# Substitutions in a minibinder against the molybdopterin synthase catalytic subunit

Target, the molybdopterin synthase catalytic subunit from Rheinheimera: MPSAPADYQLICRIQHDDFSLEQEYQALLRPDCGAVVLFSGLVREQFQAEPADSLQALELEHYPGMTERAITAIAEQAATRFNVRTITVIHRVGLLSTGAQIVLVGVASAHRADAFSACELIMDFLKNQVPIWKKAHFHSQAQWVDAKATDQAAAARWVQENTL

Starting binder, 79 residues: QSPIERFIARVQAIADQTPGDSEPRQIMLALIRKMKELLDDTQSPSARNRRGALAQLERARAFTMKFLREYLEEQRAAQ

Predicted complex (target, then binder):
């Protein structure tokens, strides 16, 4: 019986444990939705100066409670802009080995344009607006993860008042 | 003081004037601790770690600034 300004469901989980893409896909299926989009982020193989100094794990640090609230705020922005029925965001934290799943964003909507756009907005904002910090563990040393200019540009395209 | 150190000090001043058991104050204190940790690591002997620490620090600063703007707007509207 909670009152909500948008008629959508949000499933938000921050967890150490892995998750099942199949289970989350099934949970997104609805009779009134013709579109489901899933995005899965993974720990990608990386190397330092030498091939033997490969990425062993990505360590994700976060602030509990605040991370969930930040993700909820992002989902609300997506639901305000696009006509979606269900949004799932599952983000892992802690030590994740190379190849592991990091994050799942799932969107169910009547039409595909809303699902694609909402999923993309959510991912673009997750990279910049949540309190999750990344440390990469190579054979030789651990180091904080550097920024990519494309992440900033991707998030900026959703902000409409920057022409002034 | 550097621009980031001045920013951290400003966040601390706002936290000092925020009710002691409130969730907003605890969030500010946690963000201050994270920014200080990252700032220390910008002096790492590893060039890659220095760049990474700076990048994560900028993300933490941007998140903190957004949080504070929203919090202060809520406080003004509640008056």
């Amino acid at each position: 019986m909670p009152s909500a300004p948008a008629d959508y469901q949000l499933i938000c989980r921050i967890q150490h444990d892995d998750f099942s893409l199949e289970q989350e896909y099934q949970a997104l299926l609805r009779p009134d939705c013709g579109a489901v989009v899933l995005f899965s982020g993974l720990v990608r193989e990386q190397f330092q100066a030498e091939p033997a100094d490969s990425l062993q794990a990505l360590e994700l640090e976060h602030y509990p409670g605040m991370t969930e609230r930040a993700i909820t705020a992002i989902a609300e922005q997506a639901a305000t802009r696009f006509n979606v029925r269900t949004i799932t965001v599952i983000h892992r934290v802690g030590l994740l080995s190379t190849g592991a799943q990091i994050v799942l964003v799932g969107v169910a909507s009547a039409h595909r344009a809303d699902a694609f756009s909402a999923c993309e907005l959510i991912m673009d904002f997750l990279k910049n607006q949540v309190p999750i910090w990344k440390k990469a563990h190579f054979h030789s040393q651990a180091q904080w993860v550097d920024a990519k200019a494309t992440d900033q540009a991707a998030a900026a395209r959703w902000v409409q008042e920057n022409t002034l | 003081q550097s621009p980031i150190e001045r920013f951290i000090a400003r966040v601390q001043a706002i936290a000092d004037q925020t009710p002691g058991d409130s969730e907003p104050r605890q969030i500010m204190l946690a963000l201050i601790r994270k920014m200080k940790e990252l700032l220390d690591d910008t002096q790492s002997p590893s060039a890659r770690n220095r760049r990474g620490a700076l990048a994560q620090l900028e993300r933490a600063r941007a998140f903190t600034m957004k949080f504070l703007r929203e919090y202060l707007e809520e406080q003004r509207a509640a008056q």

All structures and binding effects described here were predicted by computation, and none is an experimental finding.

## K34F, G52D and R59K

The variant carrying K34F, G52D and R59K ranked far worse than the starting design. Binder K34 had formed a salt bridge with target E61 and lain against W133, while binder R59 had hydrogen-bonded to the backbone of target V130 and I132. Phenylalanine could not supply the charge pair, and aspartate placed an acid near target D146. Either might have hurt, but the variant could not be placed reliably on the target.

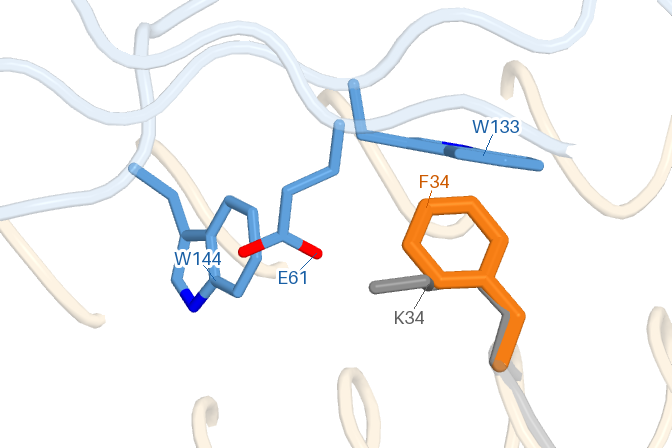
K34F near target E61, W133 and W144, with the variant laid onto the earlier pose, the old side chain gray, the new one orange and target residues blue. Here and below, any dashes link polar atoms that lie close in one sampled model; the text counts only contacts that most of the models share.

## N49R and G52Q

With N49R and G52Q, computed binding fell sharply. In binder helix 3, N49 had rested against target Q143 and hydrogen-bonded to the W144 backbone, and G52 had grazed target residues 144–146. Larger side chains may have crowded this close approach, although no dependable pose emerged to show it.

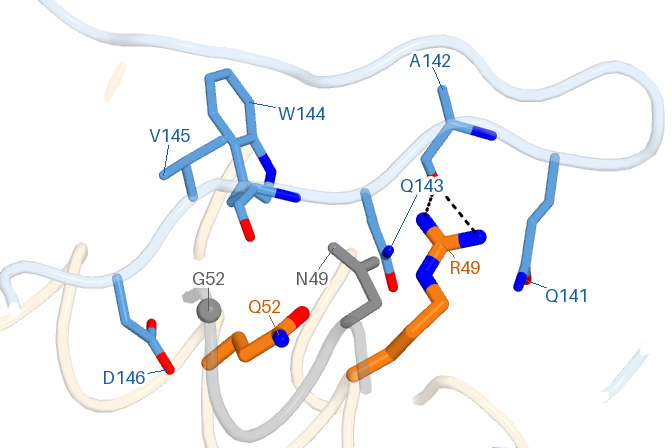
G52Q and N49R beside target residues Q141 through D146.

## E23M, I27A and A55I

Combining E23M, I27A and A55I gave a variant inferior by the score. Methionine removed the charge that had paired binder E23 with target R69, and alanine shortened a side chain that had covered target Y63 and M66. Isoleucine added bulk beside target D146 and A147. The pose was uncertain, and the three effects could not be separated.

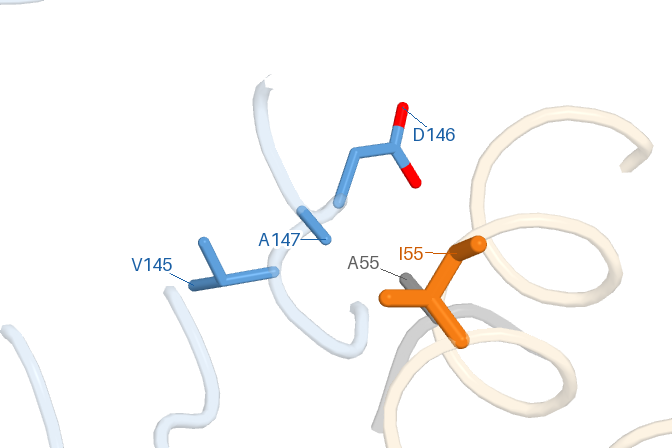
A55I beside target V145, D146 and A147.

## Q56Y

On its own, Q56Y ranked worse than the running best, still the starting design. Binder Q56 had lain against target W133 and W144 and hydrogen-bonded to the backbone of K134 and V145. A rigid aromatic ring probably could not reproduce both bonds made by the glutamine amide, though the variant's own contacts were unresolved.

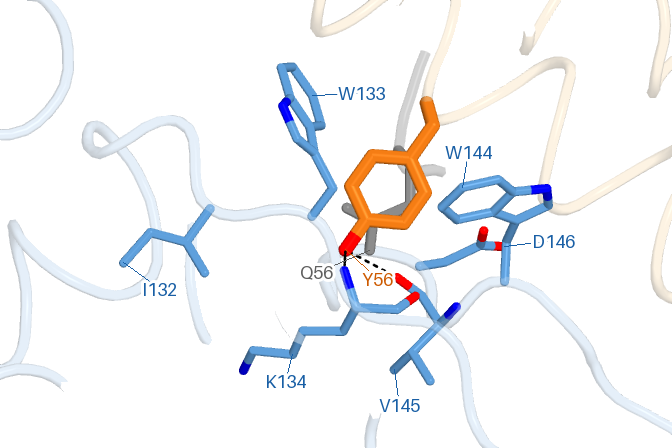
Q56Y among target I132, W133, K134, W144, V145 and D146.

## E37W and A53V

The E37W and A53V variant was markedly inferior by the score. Both original binder residues had touched target W144, and E37 had also sat near the like charge of target E61. Removing that possible repulsion did not rescue the pair. Two bulkier residues may have overfilled the space around W144, but the model settled on no clear arrangement.

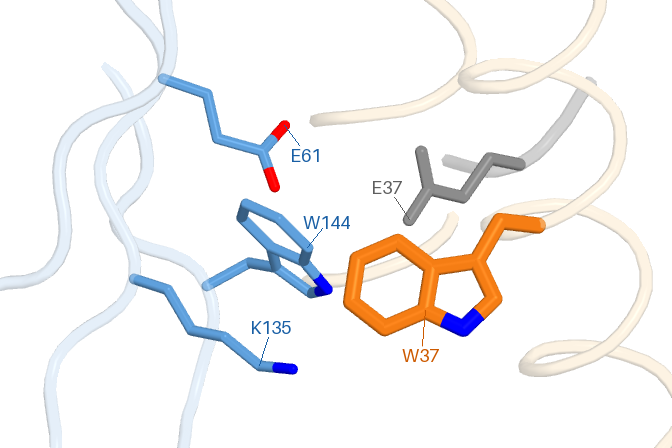
E37W with target E61, K135 and W144.

## E37Q, A55S and F63Y

Together, E37Q, A55S and F63Y left computed binding about unchanged and were not carried forward. Binder Q37 still touched target W144, now without a like charge near E61. Binder S55 added hydrogen bonds to target D146 and the A147 backbone. However, the binder's new tyrosine kept only target P131 of the phenylalanine's partners, losing M66 and Q129, and binder Q56 lost its bond to the target K134 backbone. Gains and losses may have cancelled.

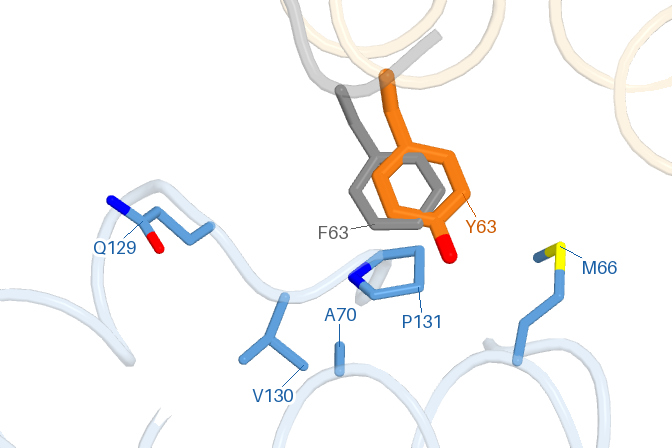
F63Y with target M66, A70, Q129, V130 and P131.

## L31Y, K34M and R48Y

Computed binding went down with L31Y, K34M and R48Y. Binder L31 had fitted against target M66 and W133, a nonpolar site that tyrosine may have suited less well. Methionine at binder position 34 could not pair with target E61, and binder R48 had hydrogen-bonded to target Q48. Without a trustworthy pose, no single cause could be identified.

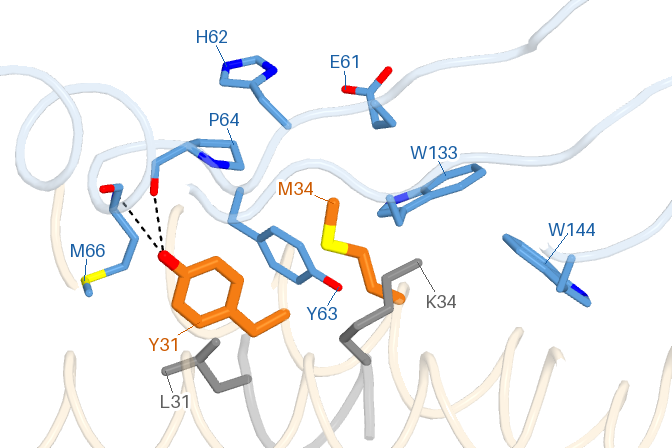
K34M and L31Y with target E61, H62, Y63, P64, M66, W133 and W144.

## K34R and Q56Y

Pairing K34R with Q56Y produced a variant that ranked far worse than the running best. Its contacts could not be established, but the drop exceeded that for Q56Y alone. This suggested that, at least in this background, arginine's positive charge was not enough to replace the binder lysine at target E61 and W133.

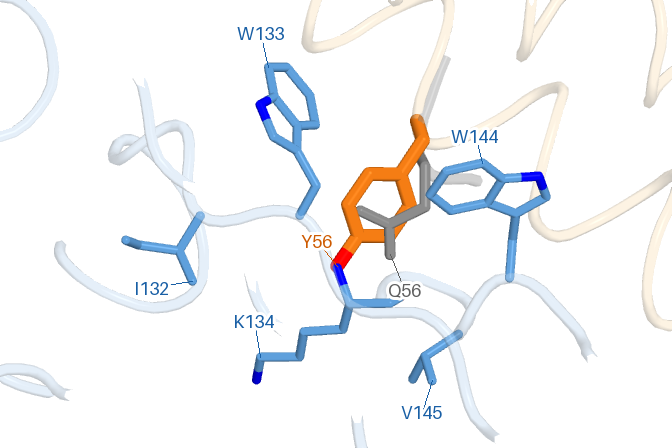
Q56Y with target I132, W133, K134, W144 and V145.

## E23V and E37R

A steep decline in computed binding followed E23V and E37R. Valine removed the binder's acidic partner for target R69. Arginine might in principle have attracted target E61, but it also put a positive charge one helical turn from binder K34. The prediction gave no credible pose in which to check either effect.

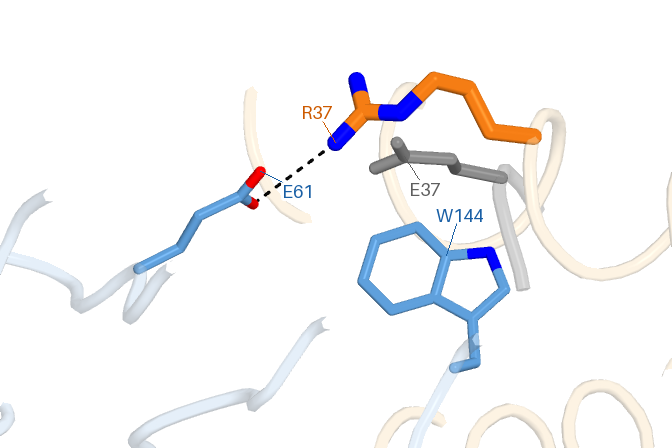
E37R near target E61 and W144.

## L38Y and D41L

By the score, L38Y with D41L was far inferior. Binder L38 and D41, in helix 2, had both contacted target W144, with D41 also hydrogen-bonding to it. The new leucine could not form that bond, and tyrosine may have been too large beside the indole. The variant's placement remained uncertain.

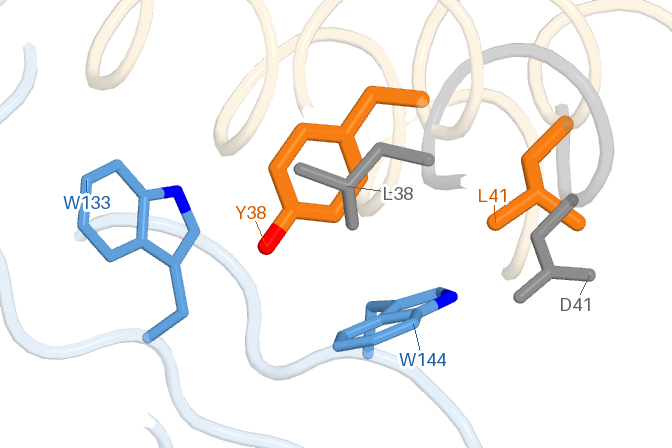
L38Y and D41L with target W133 and W144.

## K34Q

The single substitution K34Q ranked far worse. Glutamine retained a fairly long, polar side chain but lacked the charge for a salt bridge with target E61. Although no reliable complex was obtained, this variant isolated the importance of binder K34. Together with the arginine variant, it suggested that both charge and shape mattered.

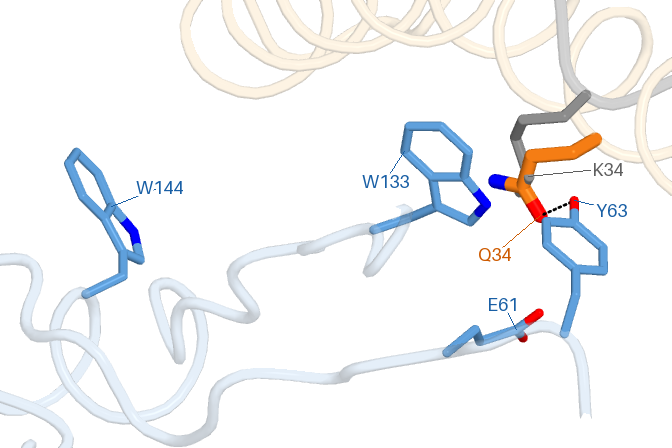
K34Q with target E61, Y63, W133 and W144.

## A55S and A60T

With A55S and A60T, computed binding rose greatly, and this variant became the running best. Both binder alanines had offered only nonpolar contact. S55 now hydrogen-bonded to target D146 and the A147 backbone, and T60 to target W133, while binder Q56 lost contact with W144. Small hydroxyl groups apparently satisfied nearby polar atoms with little added bulk. A55S had also appeared in the earlier neutral variant, but neither substitution was tested alone, so the credit belonged to the pair.

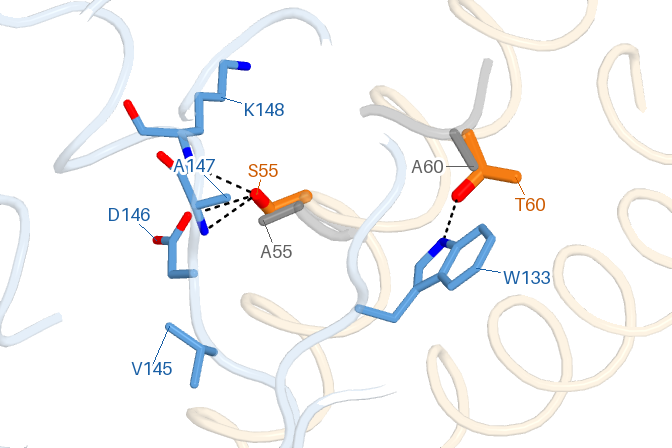
A55S and A60T with target W133, V145, D146, A147 and K148.

## D41W and G52M

Adding D41W and G52M made the design far inferior by the score. Binder W41 spread over target residues 142–144 and binder M52 over 143–145, and binder Q56 regained contact with target W144. However, hydrogen bonds disappeared from binder position 41 to W144, from N49 to the W144 backbone and from S55 to the A147 backbone. Binder A53 also lost touch with W144. The extra bulk seemed to have displaced more valuable interactions.

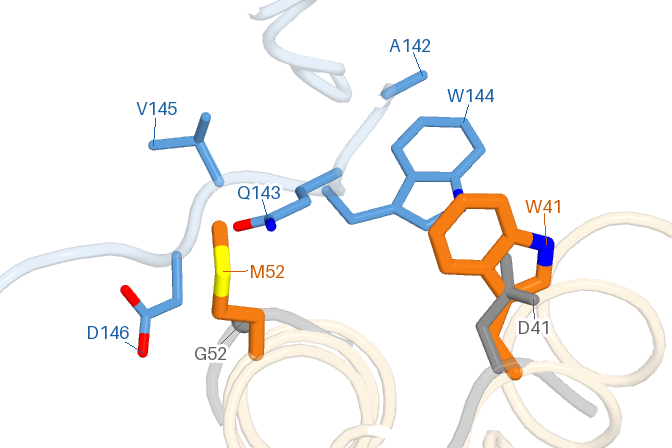
G52M and D41W along target A142, Q143, W144, V145 and D146.

## R59Q

R59Q ranked better and was kept in the running best. Binder R59 had hydrogen-bonded to the backbone of target K127, V130 and I132, whereas glutamine simply rested against target A147. The contacts did not readily explain the gain, though they indicated that the arginine's bonds were dispensable in this design.

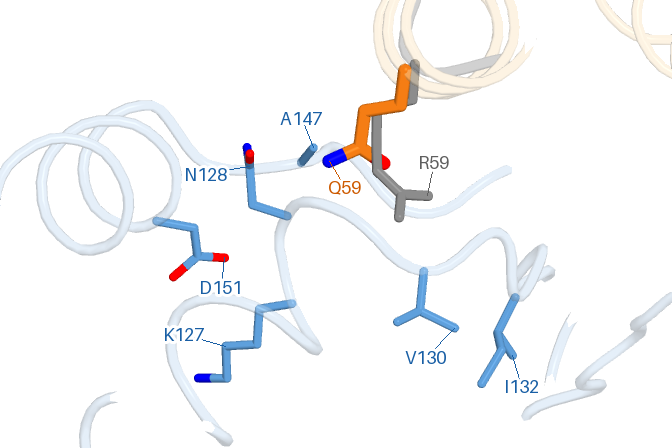
R59Q with target K127, N128, V130, I132, A147 and D151.

## Q56D

Computed binding dropped steeply with Q56D. Binder D56 kept a hydrogen bond to the target K134 backbone, formed a salt bridge with K134 and touched W133, but lost the V145 backbone bond. The pose shifted: binder R48 reached target F138 and binder Q59 bonded to the K127 backbone, while binder I27, L31 and E37 lost contact with target Y63, W133 and W144, respectively. As with tyrosine, the result suggested that glutamine's reach and amide group were hard to replace.

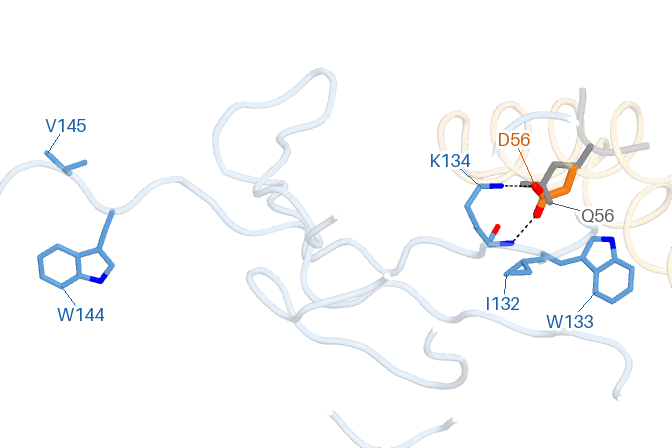
Q56D with target I132, W133, K134, W144 and V145.

## Q26A, Q59T and F63W

The variant with Q26A, Q59T and F63W ranked below the running best. Binder position 26 remained marginal to target Y63. Binder T59 gave up target A147 and only brushed N128. Binder W63 kept target P131 and gained V130 and W133, but lost M66, as tyrosine had, and binder Q56 gained contact with target K134. Losing M66 or A147 may have outweighed these additions.

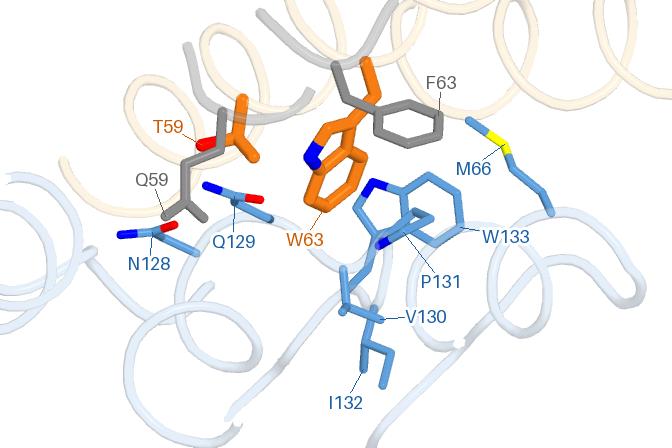
F63W and Q59T with target M66 and residues N128 through W133.

## P24D, I27F and R48G

P24D, I27F and R48G together proved superior by the score and were retained. Binder P24 had made no consistent target contact, whereas D24 joined E23 in pairing with target R69. Binder F27 kept the isoleucine's contacts with target Y63 and M66 and extended to G65 and R69. Binder G48 gave up the hydrogen bond to target Q48 and only skimmed Q143 and W144. The added salt bridge and broader ring contact plausibly helped, but no substitution was isolated.

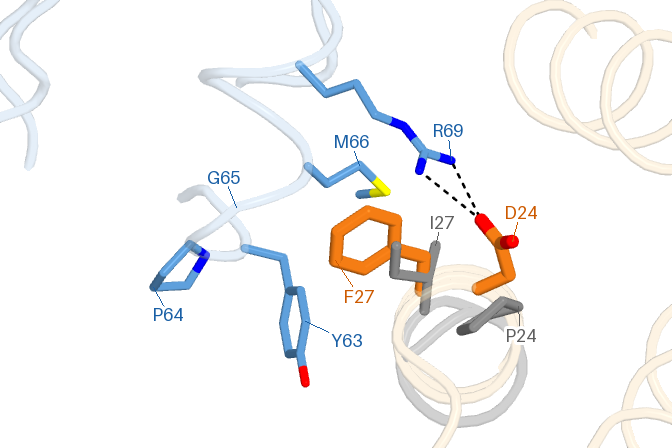
I27F and P24D with target Y63, P64, G65, M66 and R69.

## The final design

The best design overall carried P24D, I27F, R48G, A55S, R59Q and A60T. It ranked far better than the starting design, and its interface was predicted with confidence.

Final binder: QSPIERFIARVQAIADQTPGDSEDRQFMLALIRKMKELLDDTQSPSAGNRRGALSQLEQTRAFTMKFLREYLEEQRAAQ

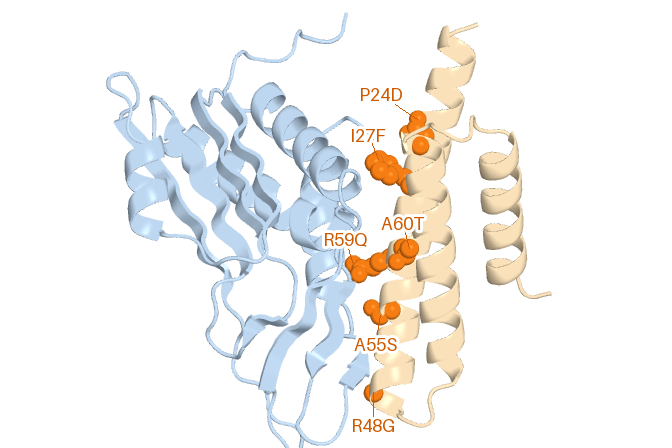
The whole final complex, with the target pale blue, the binder pale orange and side chains that differ from the start as orange spheres.

## What the predictions favored against this target

On binder helix 2, the predictions favored acids at positions 23 and 24 facing target R69, phenylalanine at 27 over target Y63 and M66, and leucine at 31 against M66 and W133. The firmest evidence there was for lysine at 34, which paired with target E61.

Around target W144, they favored keeping binder E37, L38, D41, N49, G52 and A53. Along helix 3, they favored glutamine at 56 to bridge the backbone of target K134 and V145, small hydroxyl residues at 55 and 60 for target D146 and W133, and glutamine at 59 beside target A147. Phenylalanine at binder position 63 reached both target M66 and P131, which neither larger ring did.

The predictions disfavored replacing binder K34 or Q56, adding bulk near target W144, and trading backbone hydrogen bonds for broader contact. Only positions 34, 56 and 59 were changed singly, so the other preferences rested on combined substitutions and modelled contacts.